User: The target is a methyltransferase from the Bacteroidota/Chlorobiota group.

Target sequence: MKKNKPHSYCPLCLNVDNFSFCNDFYHCSNCAGYFRPSELLPSREEERERYESHNNDVNDPRFRKFVEPITSSILQNYTPNSKGLDFGAGTGPVIETILKENSFDVALYDPLFHNYPDVLDEQYDYIACCEVIEHFHNPGFEFDKFSKMLNPQGTLYIMTQLYDSSIDFGSWYYIRDNTHVFIYQKDTMRWIRDKYKYSSMSIEGRMITMRKA

Starting minibinder: SELSAEEKRDFARAARALLKQYRDKLRRNGGSAEALRRAEEMYDFYDDYLRNGTEFDEDERFDSLSEFIDIVEENGEDEIADDMLHLYVKFRYR

Structure prediction before any mutation:
């Protein structure tokens, strides 16, 4: 017999509700996000094993092309003297690699592979967060932290797959990875923009850009 | 191999769906005969894997998909090529 446990709040927007549940996800009507119940979240060890099983080759042209929207925008809008953070850089920090080839010095952070938390106490002109936000167990905490780490007029660059109704959620390969614990929609990105008072936002395919005032 | 059996099945289902999408566009629009033949061959491979559990060499499958992304882009289907790129990166690198 299935039990629908009440969830105390949405981990992004903190709304308390009797969320609808399907395919191992609750749906929050306030921020439009989908989130896994806490009992279905992977352990730290399960996440480490999942991420270490993949060899991230920073020289693979496909991986470099994949991140190009973020790297191109940074190279166009910032200079080597700008201060940047590659958040959730993983085992193969392809964004940092590309920027370094152009003489940019970019800080790295990843709680498993580049765990130097002093970088989180600094301020940045831009933060890149590519294929990371879907792994946040507590996205409200993380987006609050991003907003505080950005300098005025700084940019948050996000890359993630957004859900919309053209996708059959239940058969979507993206939700079959158990480390994908929060699924975002365009309305979720608008909620984040408004909550943290970003002055502008653009969404172009998988890339979301938010500018701080 | 780095992919689990379940991950290989998930990759194969997604690849088959994208290949079907492209194949069906080629049939409808009268596109490159060579691209159609390759799309059908790759579709049949993943379909056979899903039905019969045939051997799945990860490096060969990722190289095959990477090569085919170029063909799809060259034939003007940028959206399908981008979806294949996302699939490649998701299973190869994250």
């Amino acid at each position: 017999m299935k039990k629908n446990k009440p969830h105390s709040y949405c981990p992004l927007c903190l709304n308390v509700d009797n969320f609808s549940f399907c395919n191992d996800f609750y749906h929050c009507s306030n921020c439009a996000g989908y989130f896994r119940p806490s009992e279905l979240l992977p352990s730290r060890e399960e996440e480490r094993e999942r991420y270490e099983s993949h060899n991230n080759d920073v020289n693979d042209p496909r991986f470099r092309k994949f991140v190009e929207p973020i790297t191109s925008s940074i190279l166009q809008n910032y200079t080597p003297n700008s201060k940047g953070l590659d958040f959730g850089a993983g085992t193969g920090p392809v964004i940092e690699t590309i920027l370094k080839e152009n003489s940019f010095d970019v800080a790295l952070y990843d709680p498993l592979f580049h765990n130097y938390p002093d970088v989180l106490d600094e301020q940045y002109d831009y933060i890149a967060c590519c294929e990371v936000i879907e792994h946040f167990h507590n996205p409200g905490f993380e987006f609050d932290k991003f907003s505080k780490m950005l300098n005025p007029q700084g940019t948050l660059y996000i890359m993630t797959q957004l859900y919309d109704s053209s996708i059959d959620f239940g058969s979507w390969y993206y939700i079959r990875d158990n480390t994908h614990v929060f699924i975002y929609q365009k309305d979720t990105m608008r909620w984040i923009r408004d909550k943290y008072k970003y002055s502008s936002m653009s969404i172009e395919g998988r890339m979301i850009t938010m500018r701080k005032a | 191999s780095e992919l689990s059996a379940e991950e290989k099945r998930d990759f194969a289902r997604a690849a088959r769906a994208l290949l079907k999408q492209y194949r069906d566009k080629l049939r409808r629009n009268g596109g490159s005969a060579e691209a159609l033949r390759r799309a059908e061959e790759m579709y049949d491979f993943y379909d056979d894997y899903l039905r019969n559990g045939t051997e799945f060499d990860e490096d060969e499958r990722f190289d095959s998909l990477s090569e085919f992304i170029d063909i799809v882009e060259e034939n003007g289907e940028d959206e399908i090529a981008d979806d294949m790129l996302h699939l490649y990166v998701k299973f190869r690198y994250r």

All structures and binding outcomes here are computed predictions, with no experimental measurement behind them.

With the starting binder as the template, can Glu7Leu/Lys90Trp be regarded as beneficial for engaging the target?

Advisor: No, it is predicted to be detrimental. Lys90, in the binder's fourth helix, only grazes the target, whereas Trp90 lies against target Tyr173, Tyr174, Asp177 and His180. In the first helix, however, Leu7 gives up a salt bridge to target Arg50. Either change could be responsible, and neither is kept.

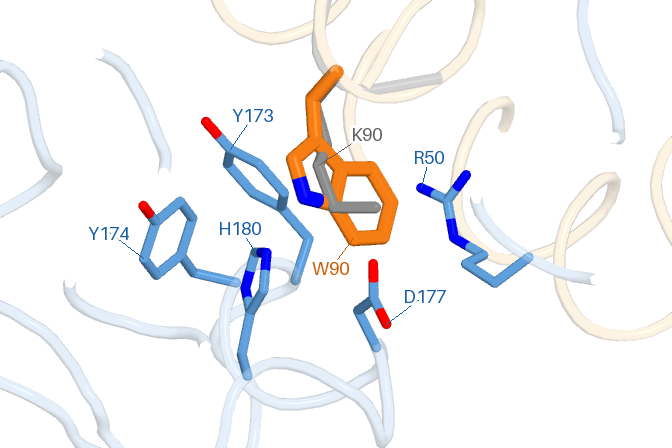
Lys90Trp, with the old side chain gray, the new one orange, and target residues including Tyr173 and His180 blue. Throughout, dashed lines are the polar contacts of just the one model drawn; the description keeps to bonds found in a majority of the models.

User: Does Leu3Asn/Tyr93Pro represent an improvement in binding?

Advisor: No, predicted binding is neither better nor worse, so the template stays. Binder position 3, in a loop, is marginal either way. In the fourth helix, Pro93 loses the tyrosine's packing along target Asn55, Asn56, Asp57, Asp60 and Phe63. The binder also shifts, and new contacts from its first helix may compensate.

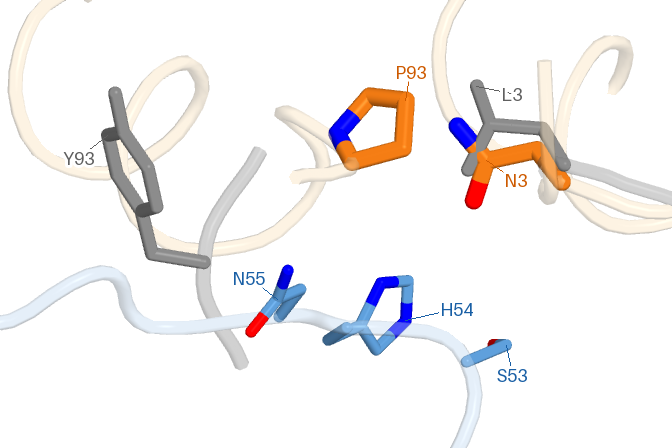
Tyr93Pro and Leu3Asn near target Ser53, His54 and Asn55, with the old binder overlaid on the new pose.

User: What's the likely effect of Tyr93Leu?

Advisor: Likely a gain in predicted binding. Leucine gives up the hydrogen bond to target Asp60 but still rests against that residue and target Phe63, while binder Ser1 picks up target Ser53 and His54. A compact nonpolar side chain may fit here more easily than a tyrosine ring. This candidate becomes the template.

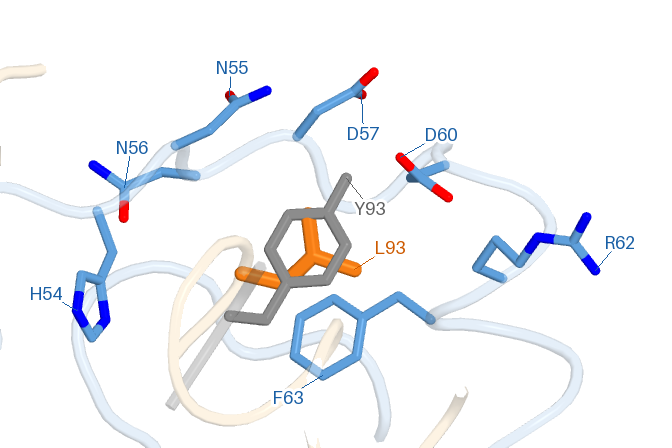
Tyr93Leu among target residues including Asn55, Asp60 and Phe63.

User: If Asp83Gln/Lys90Tyr goes into the binder, is the complex more or less stable?

Advisor: Far more stable, as modelled. In the fourth helix, Gln83 trades a salt bridge with target Arg206 and contact with Tyr173 for a hydrogen bond to target Gln161. Tyr90 rests against target Tyr173, abandoning the salt bridges to target Glu131 and Glu134 that lysine makes in the template. The binder shifts, with its His86 reaching target Gln161 and its Asp10 pairing with target Arg176. The credit cannot be divided, and both changes carry forward.

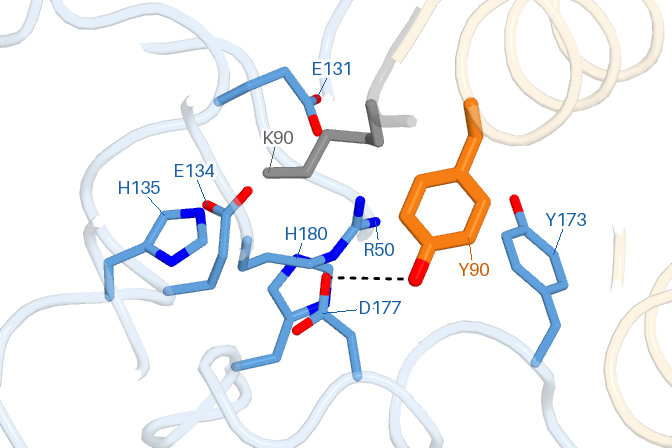
Lys90Tyr with target residues including Glu131, Glu134, Tyr173 and His180.

User: Tell me whether Asp10Ile/Asp82His leaves binding better or worse than the template's.

Advisor: Far worse, by prediction. Both aspartates lose salt bridges: binder Asp10 with target Arg176, and binder Asp82 with target Arg206. Ile10 keeps its packing and His82 reaches target Phe66 and Met159, but the binder's hydrogen bonds to target Gln161 disappear. Packing seems a poor substitute for these polar contacts, and the template stands.

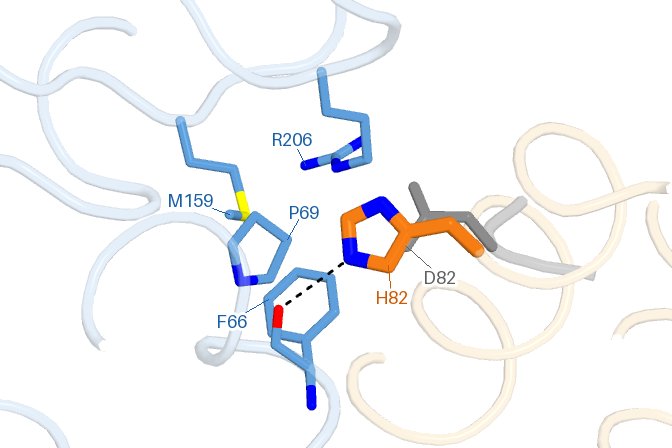
Asp82His beside target Phe66, Pro69, Met159 and Arg206.

User: True or false: Phe91Leu/Arg94Tyr would outperform the template.

Advisor: False, it is expected to underperform and is dropped. Leu91 loses the phenylalanine's contact with target Tyr173. At the binder's tail, Tyr94 adds packing against target Phe63 and Phe66 but cannot keep arginine's salt bridge to target Glu131. Either loss might explain the decline.

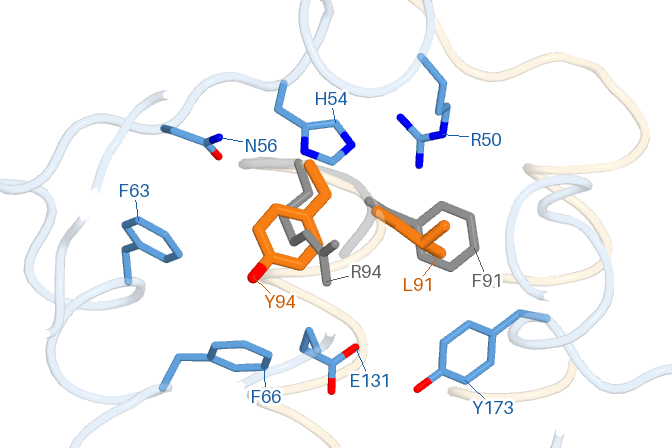
Arg94Tyr and Phe91Leu with target residues including Phe63, Glu131 and Tyr173.

User: Can Asp82Tyr be regarded as beneficial?

Advisor: No, it is computed to be detrimental, so Asp82 stays. Tyrosine touches target Phe66, Pro69 and Arg206 and hydrogen-bonds to the Phe66 backbone. As in the histidine candidate, though, the salt bridge to target Arg206 and the hydrogen bonds to target Gln161 vanish. This single change suggests that a small acid suits this fourth-helix position better than a ring.

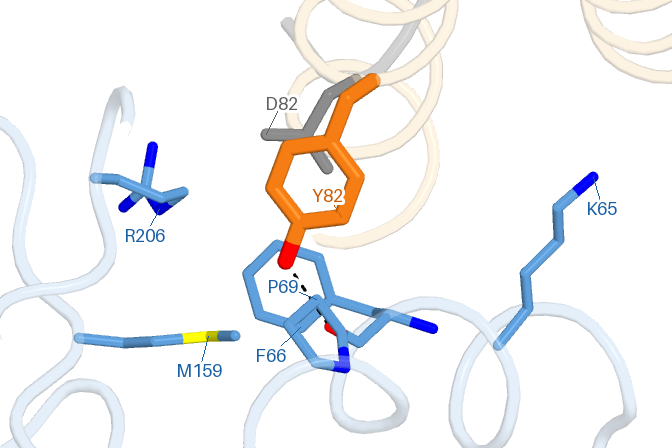
Asp82Tyr with target residues including Phe66, Pro69 and Arg206.

User: Is Leu93Gln/Arg94Lys an improvement?

Advisor: No, modelled binding is about level, and the template is unchanged. Gln93 keeps contact with target Phe63 and forms a backbone hydrogen bond with target Asn55. Lys94 loses the salt bridge to target Glu131 and sits near the like charge of target Arg50. Added contacts from binder Tyr88 and Val89 may offset that.

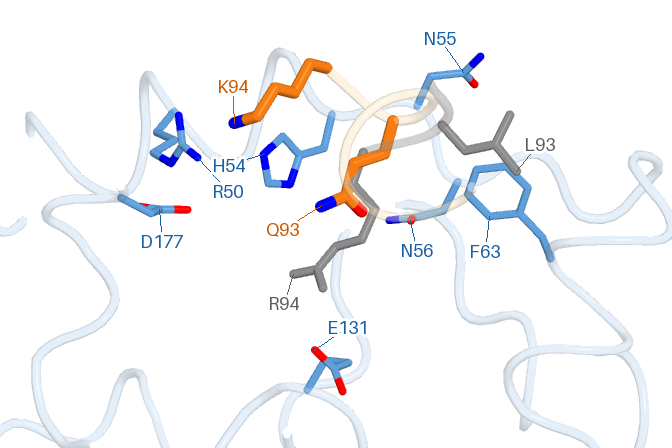
Leu93Gln and Arg94Lys with target residues including Arg50, Asn55, Phe63 and Glu131.

User: What is Asp10Pro/Asp70Glu likely to do?

Advisor: A large loss in binding is predicted. Pro10 still touches target Arg176 but forms no salt bridge, and proline may distort the first helix. In the third helix, Glu70 keeps aspartate's charge yet loses its pairing with target Arg62, so geometry may matter as well as charge. Neither change is kept.

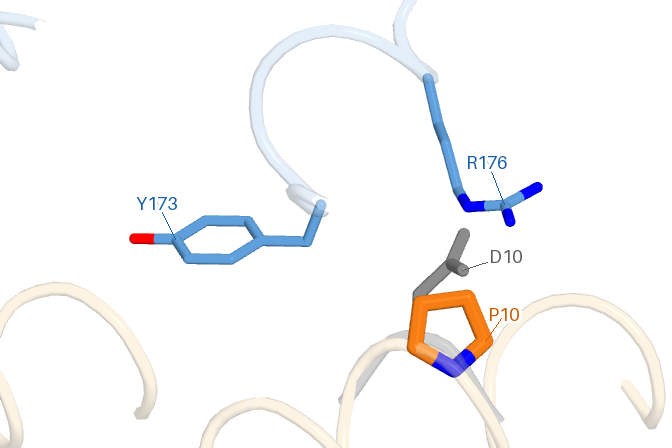
Asp10Pro beside target Tyr173 and Arg176.

User: Would Lys25Arg/Val89Trp make the complex more or less stable?

Advisor: More stable, according to the prediction. Binder Val89, in the fourth helix, touches target Phe66, while tryptophan spans target Phe63, Phe66 and Glu131 and hydrogen-bonds to target Asn56. Its broad ring and NH group seem suited to this aromatic patch with a polar rim. Binder position 25 has no lasting contact either way, although its effect is not tested separately. Both changes join the template.

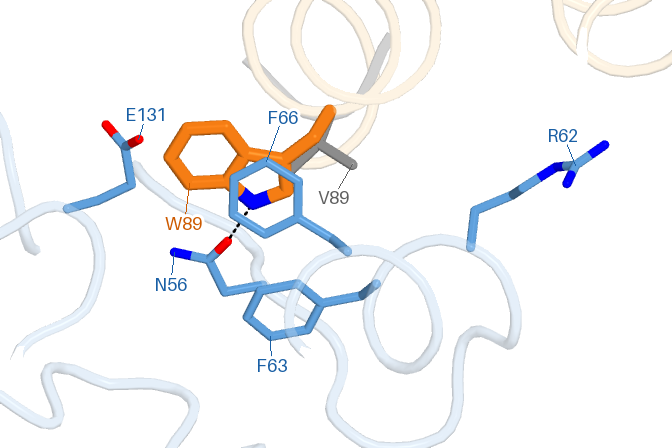
Val89Trp among target Asn56, Arg62, Phe63, Phe66 and Glu131.

User: Does Leu19Gly/Ser66Asp leave binding better or worse?

Advisor: Neither, as predicted binding looks about equal. Binder position 19 makes no steady contact with either side chain. In the third helix, Asp66 replaces serine's side-chain hydrogen bond to target Arg62 with a salt bridge and keeps the backbone hydrogen bond. The added charge brings no evident advantage, and the template stays.

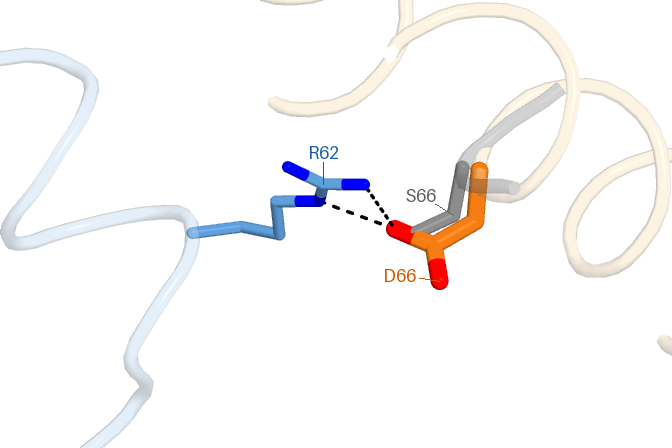
Ser66Asp next to target Arg62.

User: True or false: Glu73Pro/Tyr88Lys would beat the template.

Advisor: False, it is predicted to fall far short and is discarded. In the template, binder Glu73 pairs with target Lys65, and binder Tyr88 lies against target Arg62. The candidate cannot be placed reliably, so its contacts are unknown. Proline might disrupt the third helix, and lysine might repel the arginine.

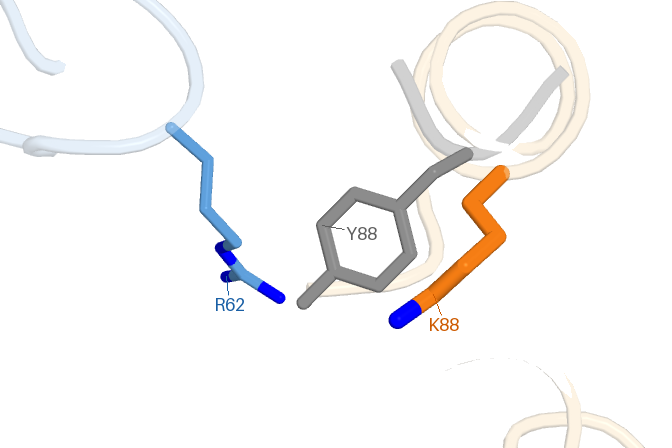
Tyr88Lys with target Arg62.

User: Can Tyr90Phe/Leu93Tyr be considered beneficial?

Advisor: No, it is modelled as strongly detrimental. Phe90 still meets target Tyr173 and Tyr174 but loses the hydrogen bond to the Tyr173 backbone. Tyr93 touches target Asn55, giving up leucine's packing against target Asp60, Arg62 and Phe63. Binder Trp89 also loses its hydrogen bond to target Asn56. This fits the earlier preference for leucine, though both changes may contribute, and neither is adopted.

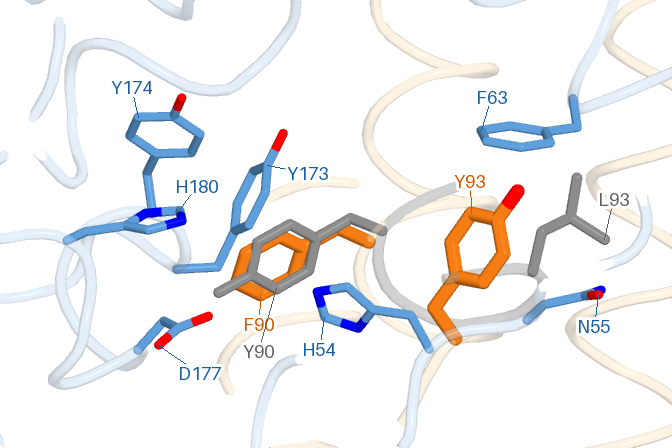
Leu93Tyr and Tyr90Phe with target residues including Asn55, Phe63, Tyr173 and Tyr174.

User: Does Leu85Asp/Leu93Asn improve binding?

Advisor: No, a large regression is predicted. Binder Leu85, in the fourth helix, nestles against target Arg62, Lys65 and Phe66, whereas aspartate offers only a salt bridge to Arg62. Asn93 keeps target Phe63 but leaves target Asp60 and Arg62. Lost nonpolar packing is a plausible cause, and both leucines stay.

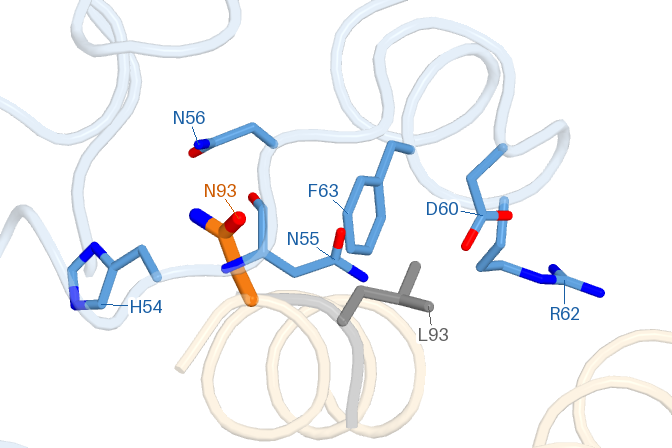
Leu93Asn with target residues including Asn55, Asp60, Arg62 and Phe63.

User: What's the likely effect of Ile69Glu/Leu85Tyr?

Advisor: Likely a large loss in computed binding, so the template holds. Binder Ile69, in the third helix, only brushes target Arg62, which binder Leu85 also contacts. Tyrosine may be too bulky for the leucine's place, but no dependable arrangement emerges for this candidate, so contacts cannot explain the result.

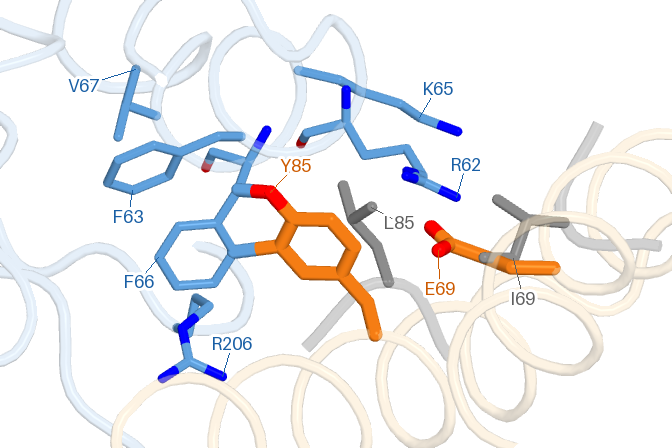
Leu85Tyr and Ile69Glu with target residues including Arg62, Lys65 and Phe66.

User: With Trp89Val/Leu93Tyr, would the complex be more or less stable?

Advisor: Much less stable, the prediction says. Both positions revert to their starting residues. Val89 touches target Phe63 and Phe66 but loses target Glu131 and the hydrogen bond to target Asn56. Tyr93 hydrogen-bonds to target Asp60 while leaving target Arg62 and Phe63. This agrees with the earlier gains, and the reversal is not kept.

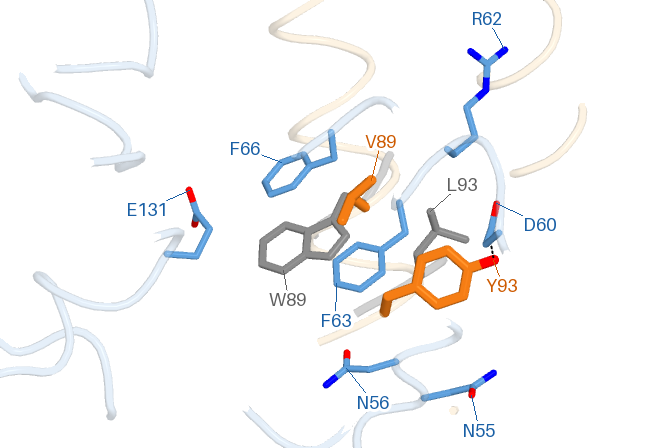
Leu93Tyr and Trp89Val with target residues including Asn56, Asp60, Phe63 and Phe66.

User: True or false: Asp70Asn/Tyr88Lys would outperform the template.

Advisor: False, it is expected to underperform by a wide margin and is set aside. In the template, target Arg62 forms a salt bridge with binder Asp70 and rests against binder Tyr88. Removing the acid and adding a positive charge plausibly makes that site unwelcoming to arginine, but the candidate's placement is too uncertain to show this.

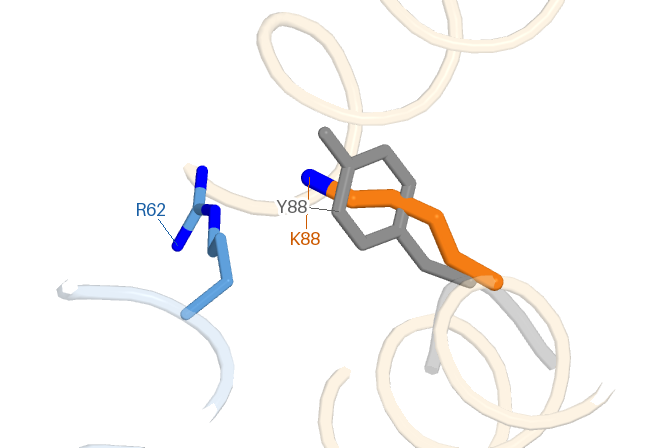
Tyr88Lys near target Arg62, with the candidate overlaid on the template's pose.

User: Which design is best overall, and what does this target want from a binder?

Advisor: The best carries Lys25Arg/Asp83Gln/Val89Trp/Lys90Tyr/Tyr93Leu. It is predicted to bind far better than the starting binder, with a confidently modelled interface.

Final sequence: SELSAEEKRDFARAARALLKQYRDRLRRNGGSAEALRRAEEMYDFYDDYLRNGTEFDEDERFDSLSEFIDIVEENGEDEIADQMLHLYWYFRLR

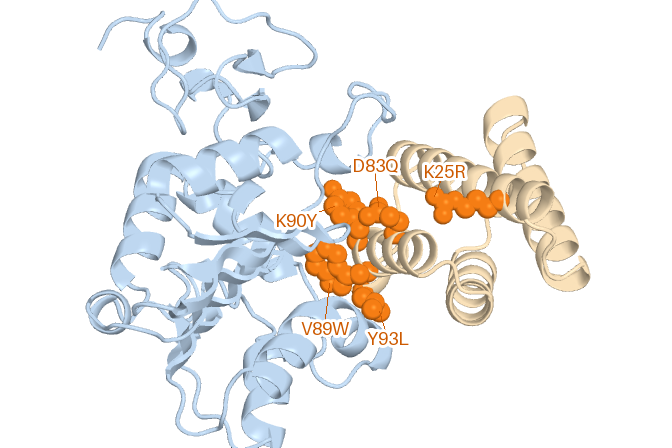
The whole final complex, with the target pale blue, the binder pale orange, and side chains that differ from the start as orange spheres.

The predictions favor an interface carried by the binder's fourth helix. Leucines at 85 and 93 and tryptophan at 89 cover the patch around target Phe63 and Phe66, while binder Tyr90 and Phe91 present rings to target Tyr173. Binder Gln83 and His86 supply hydrogen bonds to target Gln161, although His86 is never varied.

Around that core, they favor acids facing the target's positive charges: binder Asp10, Asp70, Glu73 and Asp82 pair with target Arg176, Arg62, Lys65 and Arg206, respectively. Binder Tyr88 also lies against target Arg62.

The clearest thing to avoid is tyrosine at binder position 82 or 93, where single changes isolate the effect. Paired changes also argue against proline at 10 or 73, lysine at 88, aspartate or tyrosine at 85, and giving up those surrounding salt bridges, even in exchange for more packing.